The surface this nanobody covers is made mostly of strands, where tryptophan, leucine and isoleucine side chains lie among polar and charged ones. It belongs to a DUF1573 domain-containing protein from Thermonema.

Target sequence: MRILLLAIGGLWGLLFHAKAQGRLVFSDSTYQLPHPLKKGQTAEVLLQCTNTGDAPVVIWQVQSSCYCVVSKKPTQAIAPGDSAYIQVSIQSEGLPTGPFRRHLLVISDAFPPEQLLCIEGVVEEKQ

Starting nanobody: QVQLVETGGGLVQAGGSLRLSCAASGNISGIILYGWYRQAPGKQRELVAAILNNGNTYYADSVQGRFTISRDNAKNAVYLQMNSLTPEDTAVYFCNAIKWEDDDDTEPDDYWGQGTQVTVSS

Numbering runs sequentially along each chain and follows no antibody scheme. The binder's CDR1 meets target Gln63 and Ile107, its CDR2 meets target Trp60 and Gln61, and its framework meets target Phe111, Pro113 and Glu114. CDR3 spreads over the target around Ser65, Arg102, His103 and Leu116.

Every structure and effect here comes from computing and comparing predicted interfaces, and none is measured. Each design edits the incumbent, the best binder so far, and is judged against it.

## Position 104

What does Asp104Trp do in CDR3? The modelled interaction gets weaker. The aspartate rests against target Arg102, whereas the tryptophan variant cannot be placed reliably. A small acid plausibly suits that positive neighbour better than a bulky ring does.

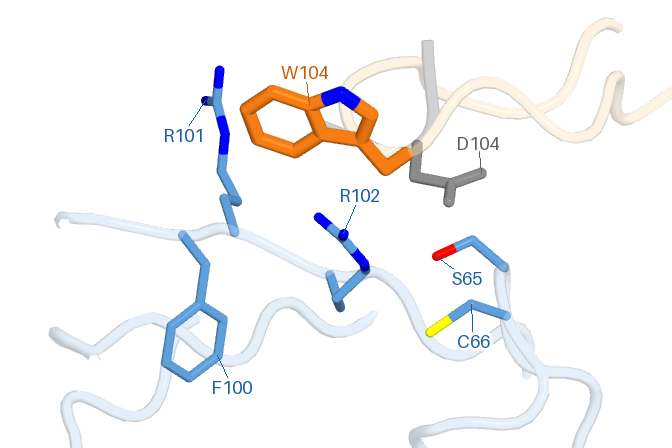
Asp104Trp beside target Ser65, Arg101 and Arg102, with the old side chain gray, the new one orange and target residues blue. Dashes in these pictures mark polar contacts in a single prediction; the text follows the consensus of the predictions, so the two can differ.

## Positions 52, 54 and 106

How does Leu52Gln + Asn54Asp + Thr106Val fare? Predicted binding is about the same, so the incumbent stays. In CDR2, Gln52 adds a hydrogen bond to target Gln61, while Asp54 gives up a faint contact with it. In CDR3, position 106 still only grazes target His103, and Trp100 leaves target Gln63. Gains and losses may cancel.

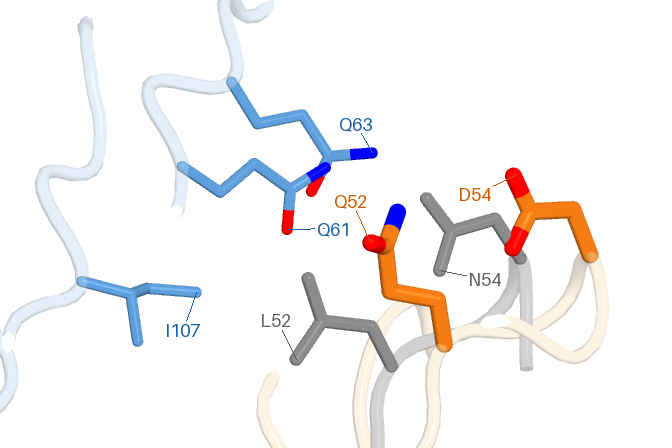
Leu52Gln + Asn54Asp near target Gln61, Gln63 and Ile107.

## Positions 53, 96 and 108

What about Asn53Gln + Asn96Arg + Pro108Val? It is predicted to diminish binding greatly. In the incumbent, Asn53 and Asn96 brush target Gln63 and Glu114 respectively, and Pro108 lies against target Leu116. The variant has no dependable placement, so contacts cannot tell us which edit matters.

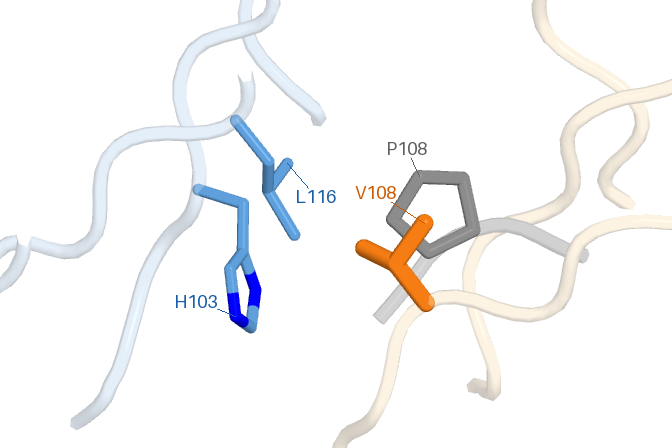
Pro108Val beside target His103 and Leu116.

## Positions 54 and 107

Which way does Asn54Val + Glu107Gly go? The modelled interaction weakens. Binder Asn54 hardly reaches target Gln61, but Glu107 leans on target His103 and Leu116. Glycine removes that side chain and may loosen CDR3, although the new complex is too uncertain to confirm this.

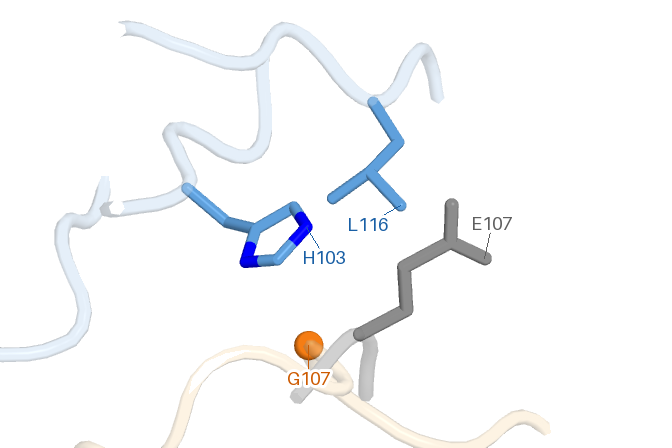
Glu107Gly beside target His103 and Leu116.

## Position 52

What does Leu52Gln do alone? It is predicted to diminish binding. Leucine's contact with target Gln61 gives way to an uncertain binding arrangement. The same edit is neutral alongside Asn54Asp + Thr106Val, so its effect appears to depend on its company.

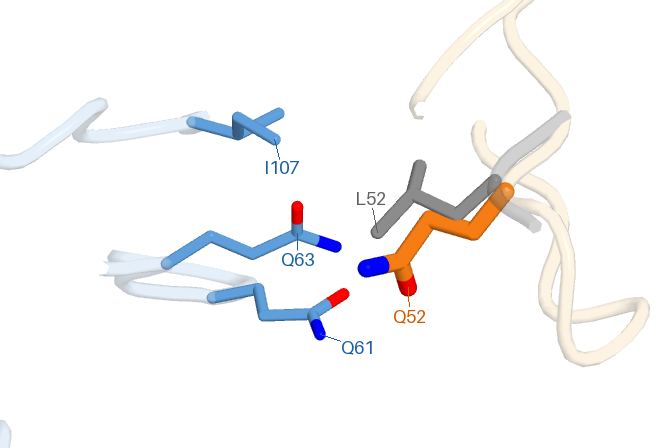
Leu52Gln, laid onto the earlier design's pose, near target Gln61, Gln63 and Ile107.

## Positions 52 and 100

What follows from Leu52Phe + Trp100Phe? The modelled interaction gets stronger, and this design becomes the incumbent. Binder Phe52 keeps target Gln61 and also reaches Ile107, a natural partner for a nonpolar ring. Binder Phe100 holds target Gln63, Ser64 and Ser65 but releases His103 and Leu105. New hydrogen bonds join binder Gln44 to target Gln21, and binder Asn56 and Tyr58 to target Gln61. Neither edit can take the credit alone.

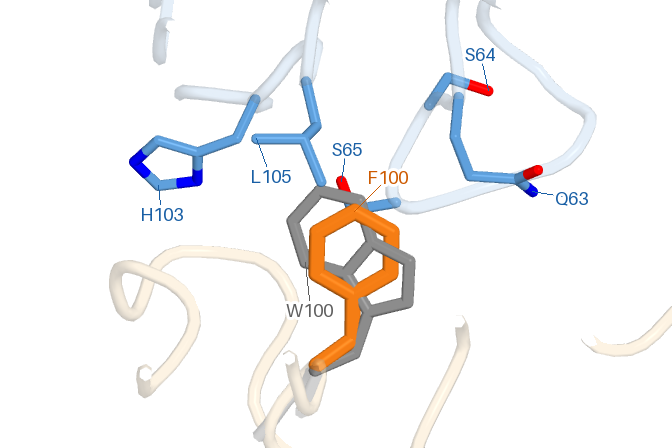
Trp100Phe among target Gln63, Ser64, Ser65, His103 and Leu105.

## Position 58

What would you expect of Tyr58Gly in CDR2? It is predicted to boost binding greatly and is carried forward. Tyrosine packs against and hydrogen-bonds to target Trp60 and Gln61, whereas glycine merely skims Trp60. Binder Asn56 also loses its bond to target Gln61, but binder Phe52 now meets target Trp60. Removing one ring may let another settle onto the tryptophan, outweighing the lost bonds.

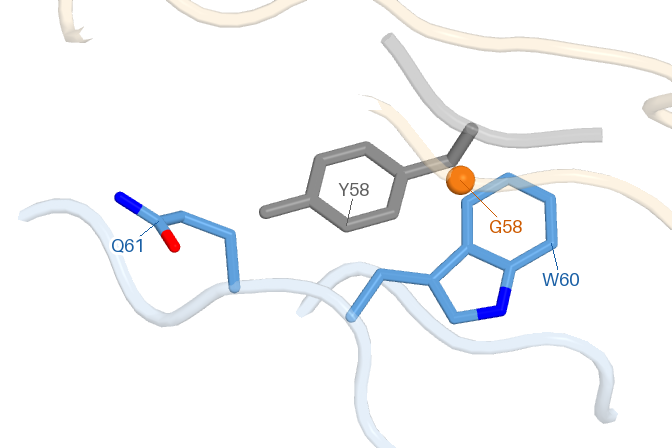
Tyr58Gly beside target Trp60 and Gln61.

## Positions 59, 96 and 100

And Tyr59Gln + Asn96Tyr + Phe100Gly? The modelled interaction becomes far weaker. Binder Tyr59 and Asn96 only brush target Trp60 and Glu114, while binder Phe100 covers target Gln63 through Ser65. Losing that ring is a likely cause, but the edits come together and leave no trustworthy structure.

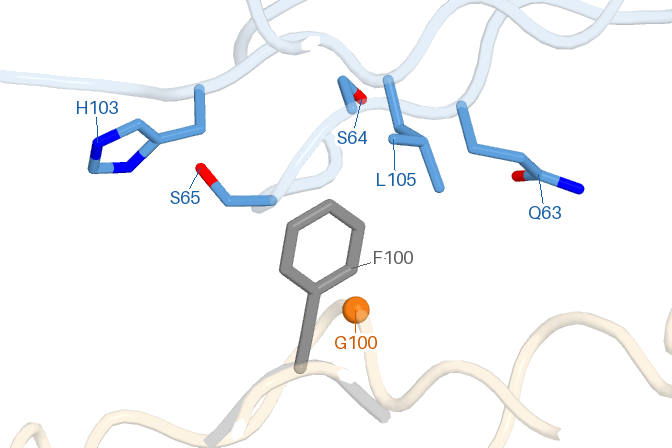
Phe100Gly, laid onto the earlier design's pose, near target Gln63, Ser64 and Ser65.

## Positions 52, 59 and 107

Where does Phe52Tyr + Tyr59Lys + Glu107Val lead? Predicted binding falls sharply. Binder Tyr52 keeps target Gln61 and Ile107 but loses Trp60, which binder position 59 still just grazes. Val107 scarcely reaches the glutamate's target partners, His103 and Leu116. Binder Gln44 and Phe100 also lose target Gln21 and Gln63 respectively, suggesting a widespread loosening.

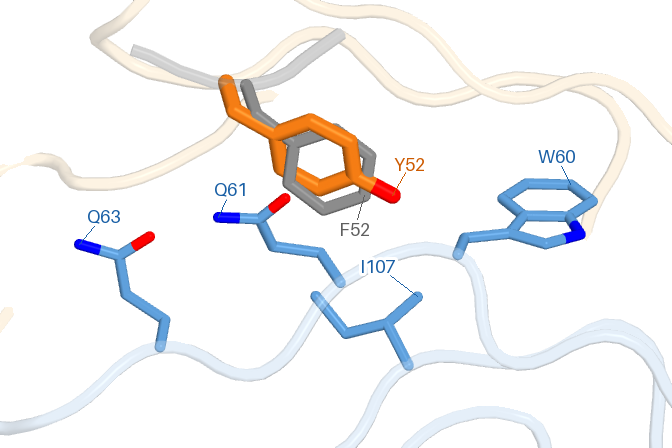
Phe52Tyr among target Trp60, Gln61 and Ile107.

## Positions 33 and 54

How does Leu33Trp + Asn54His compare? The modelled interaction is much weaker. In CDR1, Trp33 keeps leucine's contact with target Ile107 and adds Glu114, while binder position 54 remains at the fringe of target Gln61. These contacts do not explain the drop, though tryptophan may be too bulky here.

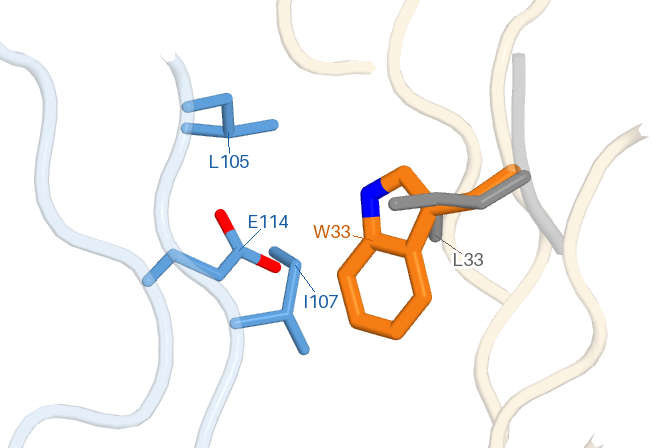
Leu33Trp beside target Leu105, Ile107 and Glu114.

## Positions 32, 105 and 107

What comes of Ile32Val + Asp105Glu + Glu107Pro? The combination is predicted to boost binding and becomes the incumbent. Binder Val32 retains target Gln63. Binder Glu105 keeps the salt bridge to target Arg102 and, perhaps through its longer reach, adds packing on target Arg101 and a hydrogen bond to its backbone. Binder Pro107 keeps target His103, loses Leu116 and may stiffen CDR3. The contributions cannot be separated.

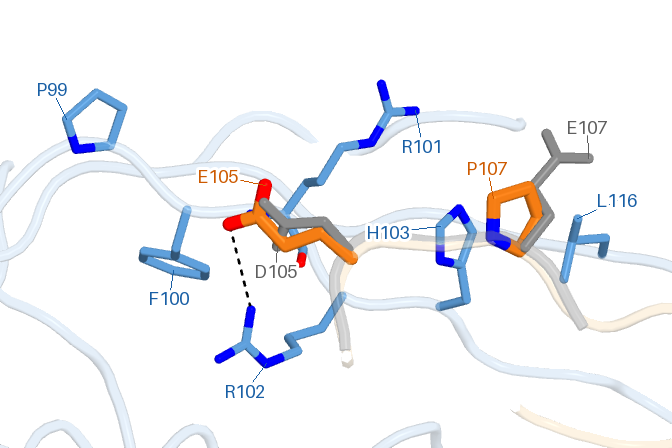
Asp105Glu + Glu107Pro near target Arg101, Arg102, His103 and Leu116.

## Positions 53 and 100

What is the effect of Asn53Gly + Phe100Tyr? Predicted binding holds about level, and the incumbent remains. Binder position 53 has no lasting contact either way. Tyr100 hydrogen-bonds to the target backbone at Gln63 and His103 but stops packing on Gln63, apparently an even trade.

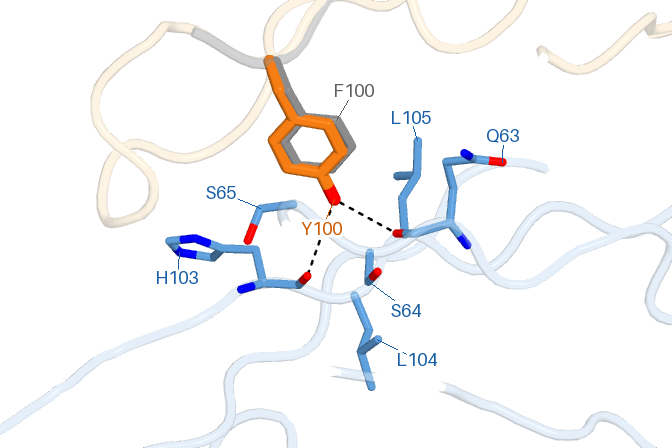
Phe100Tyr among target Gln63, Ser64, Ser65 and His103.

## Positions 33 and 58

How about Leu33Lys + Gly58Ile? The modelled interaction weakens greatly. Binder Lys33 keeps target Ile107 and gains a salt bridge to Glu114, and binder Ile58 now presses on target Trp60. However, binder Ala50 and Phe52 lose that tryptophan, and binder Tyr37 loses target Pro113. Like tyrosine, isoleucine at 58 may keep Phe52 from its partner, though the lysine could also be costly.

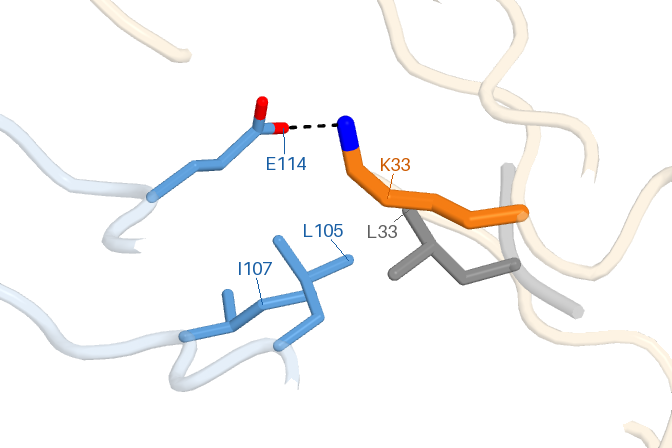
Leu33Lys beside target Leu105, Ile107 and Glu114.

## Positions 56, 104 and 106

What does Asn56Asp + Asp104Pro + Thr106Asp bring? The modelled interaction is essentially unchanged, so the edits are not kept. Binder Asp56 turns a faint contact with target Gln61 into a hydrogen bond, and position 106 still skims target His103. Binder Pro104 keeps the backbone bond to target Ser65 and packs there instead of on Cys66, while touching target Arg102 without a salt bridge. That bridge seems dispensable here, or is compensated.

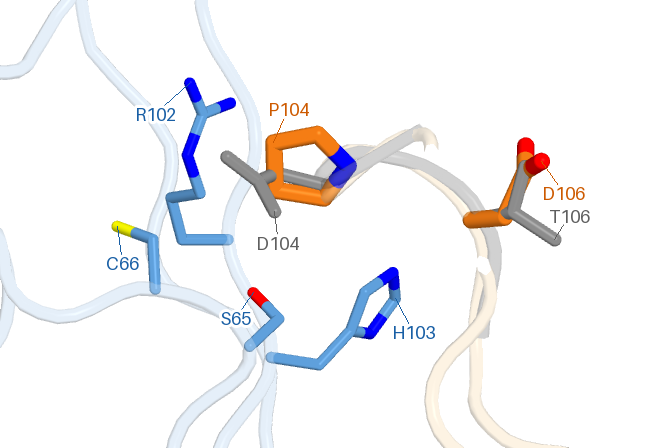
Asp104Pro + Thr106Asp near target Ser65, Cys66, Arg102 and His103.

## Positions 50, 108 and 110

Which way does Ala50Leu + Pro108Ser + Asp110Asn go? It is predicted to diminish binding severely. In the incumbent, Ala50 sits against target Trp60, Pro108 against target His103 and Leu116, and Asp110 near the like charge of target Glu114. Crowding or lost packing may outweigh any relief of repulsion, but the variant's position is unresolved.

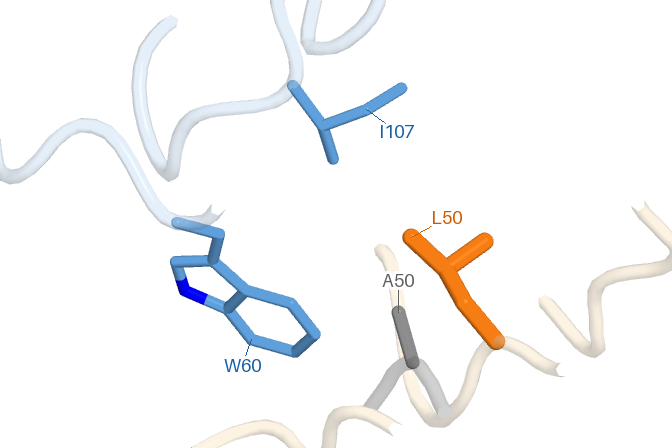
Ala50Leu beside target Trp60 and Ile107.

## Positions 52, 59 and 104

What happens with Phe52Leu + Tyr59Asp + Asp104Asn? The modelled interaction gets far weaker. Binder Leu52 keeps target Gln61 but loses Trp60 and Ile107, and position 59 stays marginal. Binder Asn104 retains the backbone bond to target Ser65 but loses Cys66 and the salt bridge to Arg102. A new contact between binder Phe100 and target Leu105 apparently cannot compensate.

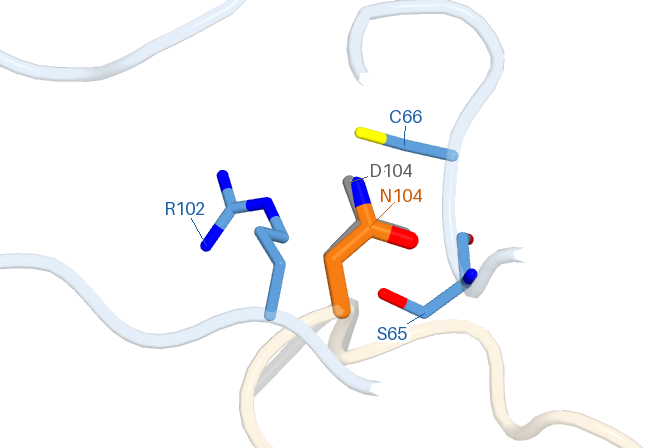
Asp104Asn beside target Ser65, Cys66 and Arg102.

## Positions 32, 52 and 54

How does Val32Ile + Phe52Leu + Asn54Gln fare? Predicted binding drops steeply. Binder Ile32 still meets target Gln63, and position 54 shifts its glancing contact from target Gln61 to Gln63. Leu52 again loses target Trp60 and Ile107, making the missing ring the likeliest cause, although it is not tested alone.

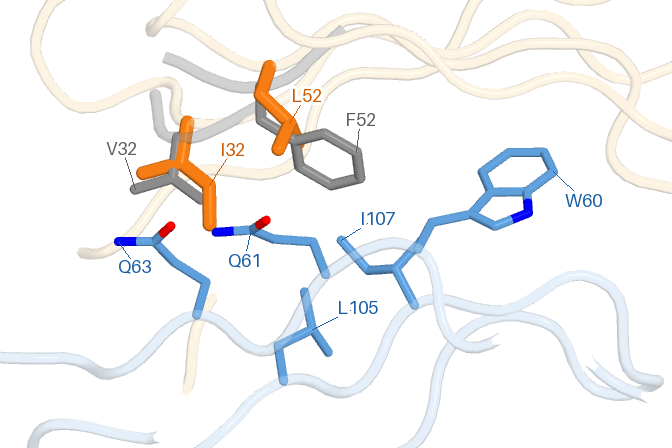
Phe52Leu + Val32Ile near target Trp60, Gln61, Gln63 and Ile107.

## What this target wants

The best design carries Ile32Val + Leu52Phe + Tyr58Gly + Trp100Phe + Asp105Glu + Glu107Pro. Its interface is confidently predicted, and its modelled interaction is far stronger than the starting design's.

Final sequence: QVQLVETGGGLVQAGGSLRLSCAASGNISGIVLYGWYRQAPGKQRELVAAIFNNGNTGYADSVQGRFTISRDNAKNAVYLQMNSLTPEDTAVYFCNAIKFEDDDETPPDDYWGQGTQVTVSS

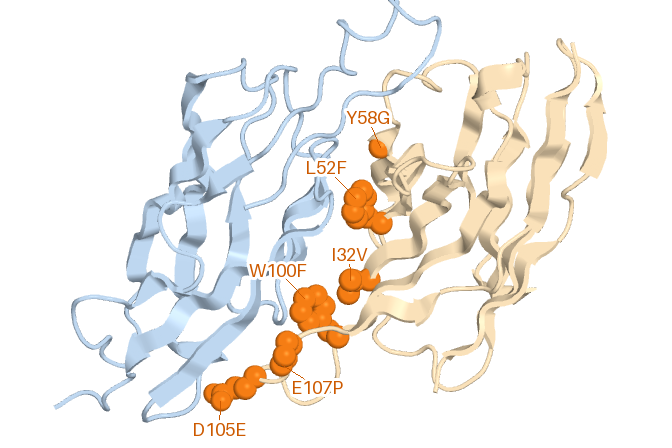
The whole final complex, with the target pale blue, the binder pale orange and side chains that differ from the start as orange spheres.

The predictions favor a close nonpolar fit around target Trp60 and Ile107, supplied by binder Phe52, Leu33 and a small Ala50. Glycine at binder position 58, the only gain traced to a single edit, seems to make room for that fit.

In CDR3, they favor phenylalanine or tyrosine at 100 over target Ser64 and Ser65, glutamate at 105 for target Arg101 and Arg102, and prolines at 107 and 108 against target His103. Binder Tyr37, Gln44, Leu47 and Ile98 also carry the interface, but alternatives there are untested.

The predictions disfavor designs with bulk at binder positions 50 or 58, tryptophan at 33 or 104, lysine at 33, glycine at 100, or replacements for Phe52 or Pro108, though most of this evidence comes from combined edits. An added hydrogen bond or salt bridge is no guarantee of stronger predicted binding, especially when packing around target Trp60 is lost.